The starting design is a 119-residue nanobody that sits against a largely helical face of its target, a bacterial Fido domain-containing protein.

Target sequence: MKEPHWLGESSVRVLHGLVVEVHGGDAALRDERRLAGALARPRQQFAYGDRTLTKLAATYAAGIVQGHPFVDGNKRTGFMAAAAFLELNGRSFEAPEVEVVLQTLGLAAGEVTEAQYAIWLEKHTRSIKAKPKKRRK

Starting nanobody: EVQLVESGGGLVQPGGSLRLSCAASGFIFILYIMSWVRQAPGKGLEWVATINSIGNRTDYVDSVKGRFTISRDNAKKSLYLQMNSLRAEDTAVYYCARRFLFGTDPDYRGQGTLVTVSS

Residues are numbered sequentially along each chain, not by an antibody scheme. In the binder's first binding loop, CDR1, I28 lies against target F79, L31 against target M80, A83 and A84, and Y32 hydrogen-bonds to target E87. In CDR2, I54 rests on target L18 and E21. CDR3 sets F100 and F102 against the helices, while framework K77 forms a salt bridge with target E94.

All structures and binding effects here come from calculation rather than experiment. Each candidate mutates the baseline, the best binder so far, and its mutations are kept only if it becomes the new baseline.

## Positions 31, 59 and 108

What follows from L to K at position 31, D to S at position 59 and Y to I at position 108? Predicted affinity is much lower, and the candidate cannot be placed reliably. Binder D59 and Y108 have no stable contacts to lose, whereas L31 covers target M80, A83 and A84. A charge on that nonpolar patch is the likeliest cause, though the mutations are not separated.

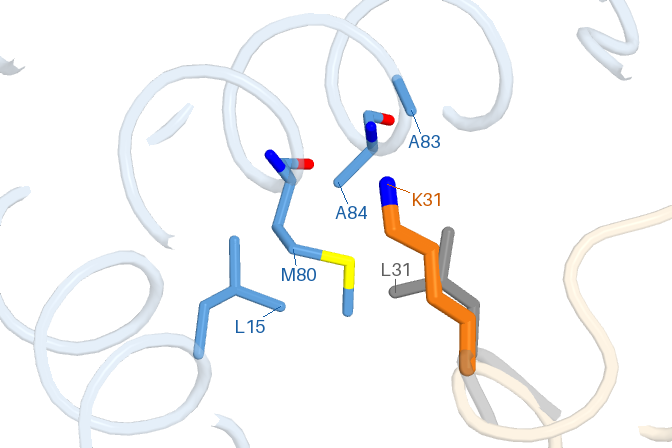
L to K at position 31, overlaid on the baseline pose, with the old side chain gray, the new one orange and target L15, M80, A83 and A84 blue. In every panel, a dashed line is a polar contact in that particular model; a bond that most other predictions lack is treated as absent in the text.

## Position 104

How does T to P at position 104 fare? Predicted affinity is essentially unchanged. Neither side chain holds a contact from this CDR3 site, and a new hydrogen bond between binder N56 and target E21 brings no evident benefit.

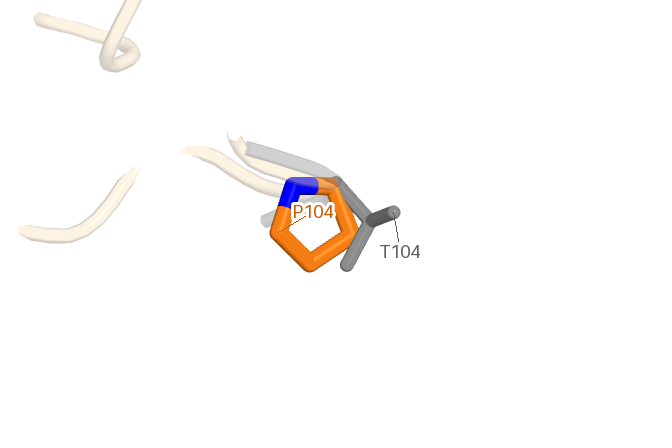
T to P at position 104, with no target residue near enough to draw.

## Positions 100 and 104

What about F to R at position 100 with T to W at position 104? The calculation strongly disfavors the pair and finds no convincing binding arrangement. The F100 ring lies against target A84, E87 and L88, while binder T104 has no steady partner. Arginine might seem a match for the glutamate, but losing the nonpolar ring probably costs more. The tryptophan may also contribute.

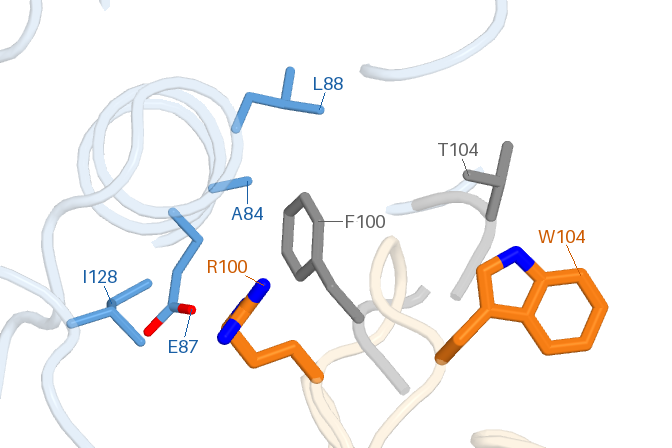
F to R at position 100 and T to W at position 104, with target A84, E87, L88 and I128.

## Position 102

What does F to W at position 102 do? The predicted effect is negative. Phenylalanine nestles among target L7, S11, V14 and L15, but with tryptophan the binder's placement becomes uncertain. The larger ring may not fit this site.

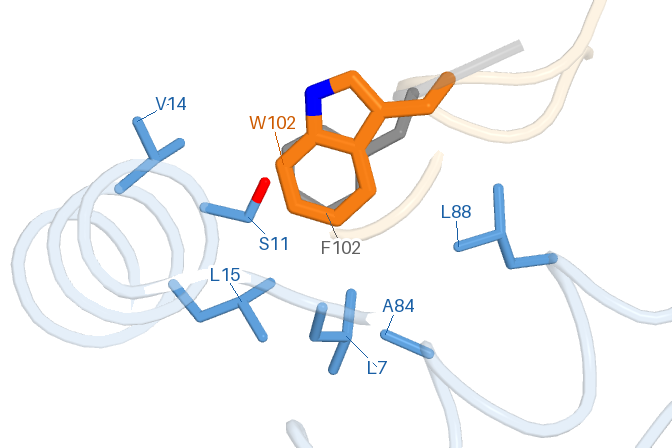
F to W at position 102, with target L7, S11, V14 and L15.

## Position 106

Does P to F at position 106 matter? Predicted affinity is higher, and this candidate becomes the baseline. The CDR3 proline only grazes target P132, and phenylalanine makes no lasting contact, so the contacts do not explain the gain.

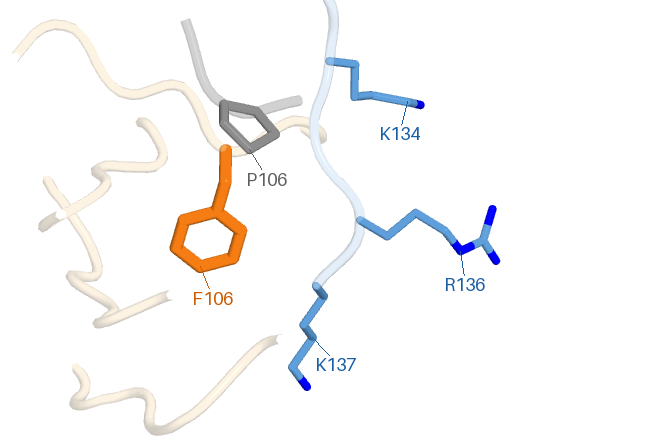
P to F at position 106, with target K134, R136 and K137.

## Positions 101 and 105

What comes of L to V at position 101 plus D to Y at position 105? The predicted effect is neutral. Valine gives up leucine's faint contact with target V14 and L18, while tyrosine leans on target K134, which aspartate only brushes. Binder D107 and Y108 also reach target P132 and K133, respectively, with no net advantage.

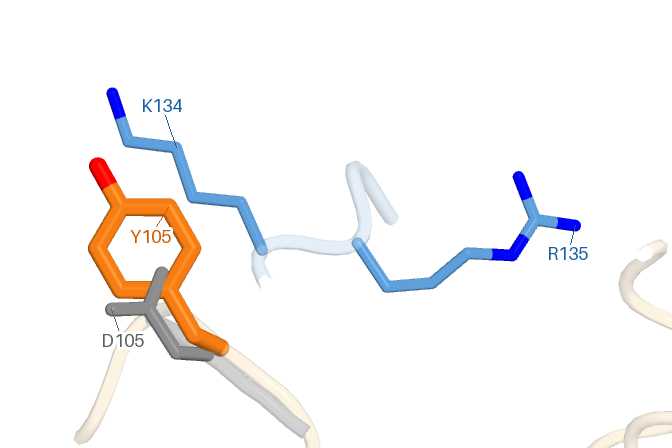
D to Y at position 105, with target K134 and R135.

## Position 26

How does the calculation treat G to S at position 26? It shows no real preference. This CDR1 glycine makes a backbone hydrogen bond to target S92 in the baseline, whereas serine just skims target S92 and E94. That bond appears dispensable.

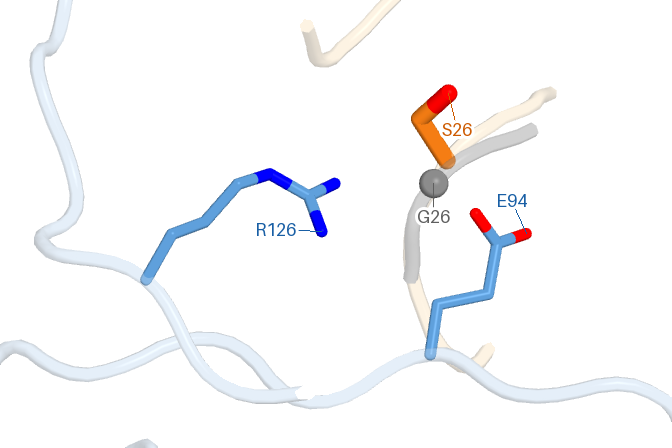
G to S at position 26, with target E94 and R126.

## Positions 32 and 100

What happens with Y to F at position 32 and F to S at position 100? Predicted affinity is lower. Binder F32 still rests on target E87 but lacks the hydroxyl for the hydrogen bond, and S100 loses the ring's hold on target A84, E87 and L88. Other contacts rearrange: binder L101 replaces L31 against target A84, and binder F102 leaves target L7. Either mutation could be responsible.

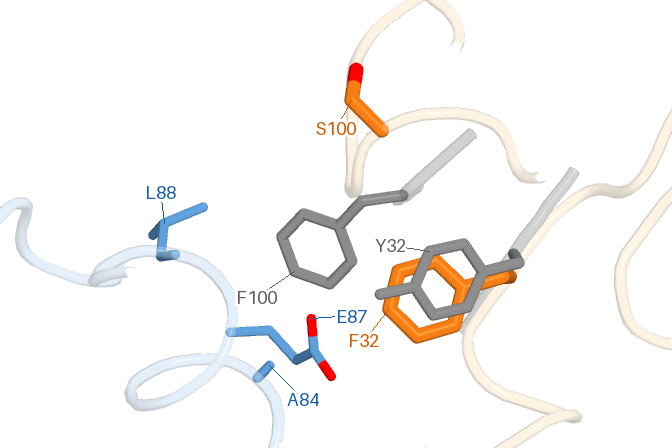
F to S at position 100 and Y to F at position 32, with target A84, E87 and L88.

## Position 108

What is the effect of Y to E at position 108? The calculation disfavors it. The CDR3 tyrosine has no steady partner, and glutamate only brushes target K131 despite their opposite charges. Binder S53 gains contact with target L18, while binder G26 loses its bond to target S92. That bond also disappears harmlessly with serine at position 26, so the cause is unclear.

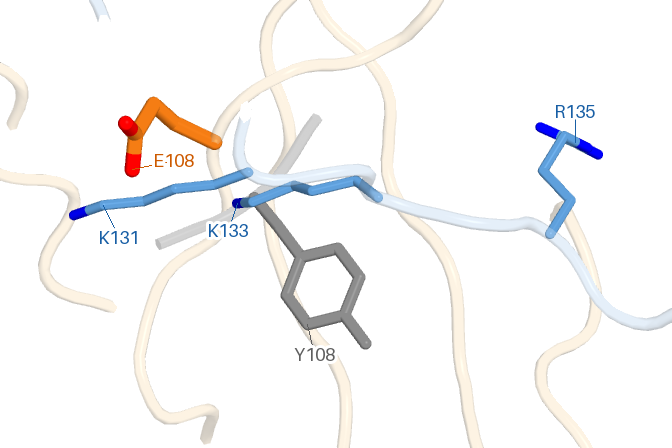
Y to E at position 108, with target K131, K133 and R135.

## Positions 102 and 105

How do F to H at position 102 and D to Q at position 105 fare together? The predicted effect is strongly negative, and no dependable pose emerges. Binder D105 hardly meets target K134, so suspicion falls on histidine, whose smaller, more polar ring may poorly replace phenylalanine against target L7, V14 and L15.

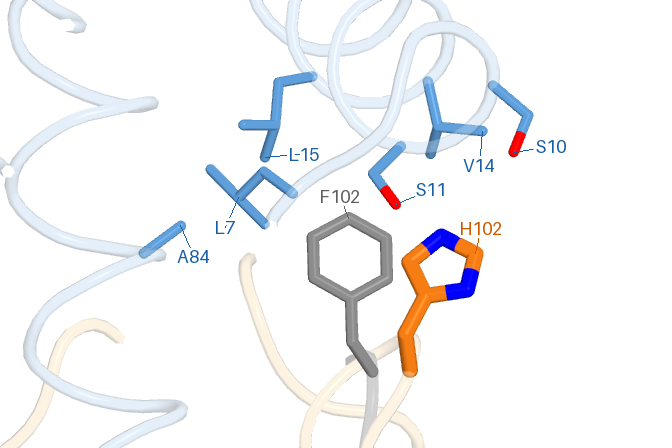
F to H at position 102, with target L7, S11, V14 and L15.

## Position 102 again

And F to Y at position 102? Predicted affinity is lower. Tyrosine keeps target L7, S11 and L15 and hydrogen-bonds to the S11 backbone, but loses V14. New contacts from binder I30 to target M80 and binder S53 to target L18 do not compensate. Alongside tryptophan and histidine, this suggests a site suited to phenylalanine's size and nonpolar character.

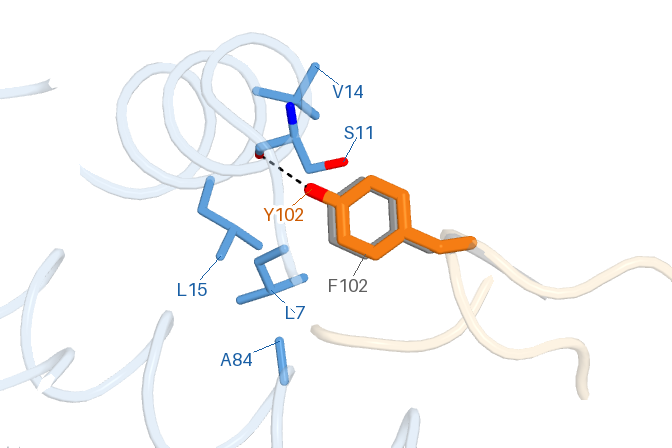
F to Y at position 102, with target L7, S11, V14 and L15.

## Position 105

Does D to L at position 105 make a difference? Predicted affinity stays about level. A glancing contact with target K134 gives way to packing against target K137. This charged tail of the target may be too mobile to reward such contacts.

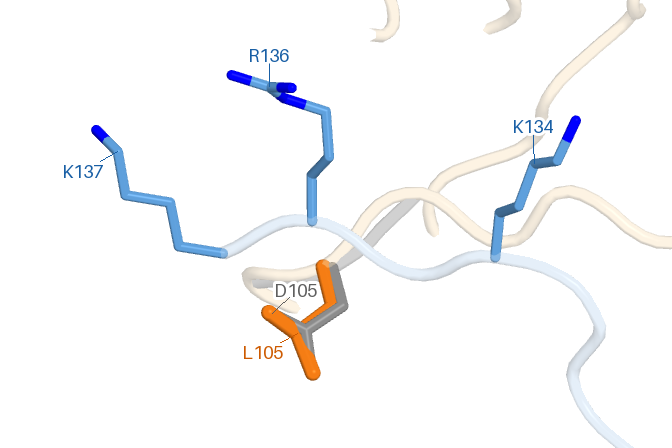
D to L at position 105, with target K134, R136 and K137.

## Positions 27 and 30

What results from F to Y at position 27 with I to L at position 30? The calculation favors this CDR1 pair, which joins F106 in the baseline. Position 27 stays in light contact with target S92 and F93, now also brushing E94. Where I30 only grazes target L18, V22 and M80, leucine settles against V22 and M80, and binder S53 gains target L18. Leucine's different branching plausibly fits this nonpolar surface better, though neither mutation is tested alone.

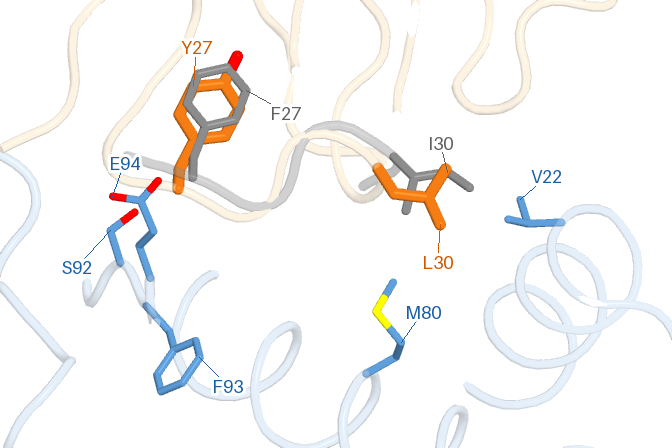
I to L at position 30 and F to Y at position 27, with target V22, M80, S92, F93 and E94.

## Positions 32, 54 and 107

What about Y to E at position 32, I to V at position 54 and D to E at position 107? Predicted affinity is far lower, with no trustworthy placement of the binder. Glutamate at 32 would swap a hydrogen bond to target E87 for charge repulsion, and valine would offer less surface to target L18 and E21. Binder D107 only skims target K131, so the first two mutations are likelier causes.

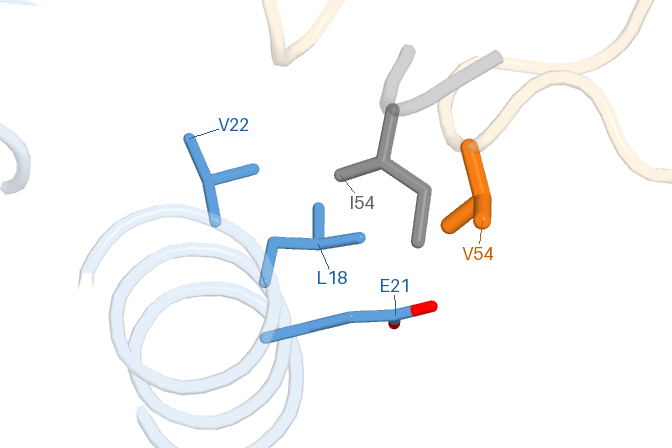
I to V at position 54, with target L18, E21 and V22.

## Position 28

How does I to T at position 28 fare? Its predicted effect is negative. Isoleucine lies against target F79, M80 and F93, whereas threonine hydrogen-bonds to the F93 backbone through both its backbone and its side chain. The binder shifts, parting its L30 from target V22 and its S53 from target L18. In this setting, the lost packing seems to outweigh the new bonds.

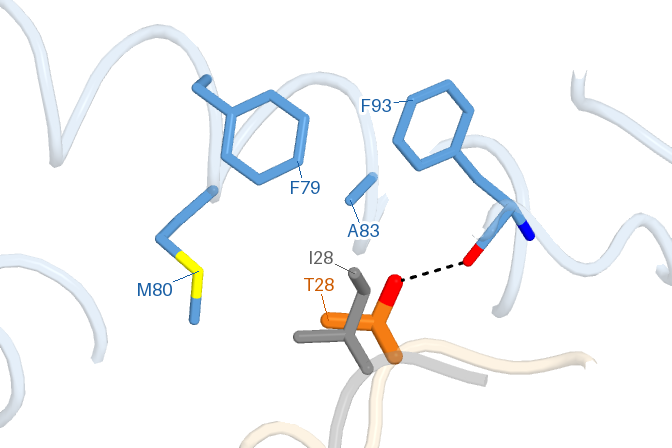
I to T at position 28, with target F79, M80, A83 and F93.

## Positions 28, 104 and 105

What if I to T at position 28 comes with T to P at position 104 and D to N at position 105? The predicted effect is positive, and all three enter the baseline. Threonine again trades packing for bonds to the target F93 backbone, and binder S53 again leaves target L18, but the pose holds. Positions 104 and 105 have no stable contacts before or after. Threonine alone is disfavored and proline alone is neutral on an earlier baseline, so the gain may come from asparagine or from the combination. The contacts do not settle which.

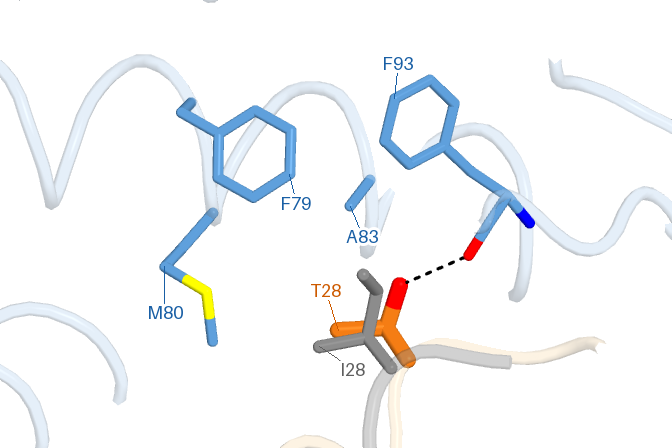
I to T at position 28 in this candidate, with target F79, M80, A83 and F93.

## What the predictions favor

The best design overall carries Y27, T28, L30, P104, N105 and F106. Its predicted affinity is much higher than the starting design's, with moderate confidence in the modelled interface.

Final nanobody: EVQLVESGGGLVQPGGSLRLSCAASGYTFLLYIMSWVRQAPGKGLEWVATINSIGNRTDYVDSVKGRFTISRDNAKKSLYLQMNSLRAEDTAVYYCARRFLFGPNFDYRGQGTLVTVSS

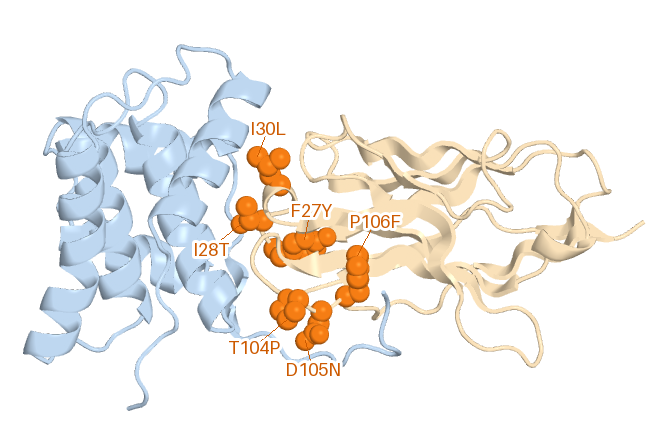
The final complex, with the target pale blue, the binder pale orange and side chains that differ from the start as orange spheres.

The predictions favor nonpolar side chains across the target's helices: binder L30 and L31 around target M80, binder I54 on target L18, E21 and V22, and binder F100 on target A84, E87 and L88. The clearest preference is for phenylalanine at binder position 102, among target L7, S11, V14 and L15.

Polar contacts border this core. Target E87 takes a hydrogen bond from binder Y32 and a salt bridge from binder R98, while target E94 pairs with binder K77 and the G26 backbone. Binder T28 bonds to the target F93 backbone, but is favored only alongside P104 and N105. Binder F106 is favored without a clear contact, and extra packing on the target's basic tail earns little.

The calculations argue against other rings at binder position 102 and glutamate at 108. Less directly, since these mutations come in groups, they also argue against a charge at 31, 32 or 100, and against losing the Y32 hydroxyl together with the F100 ring.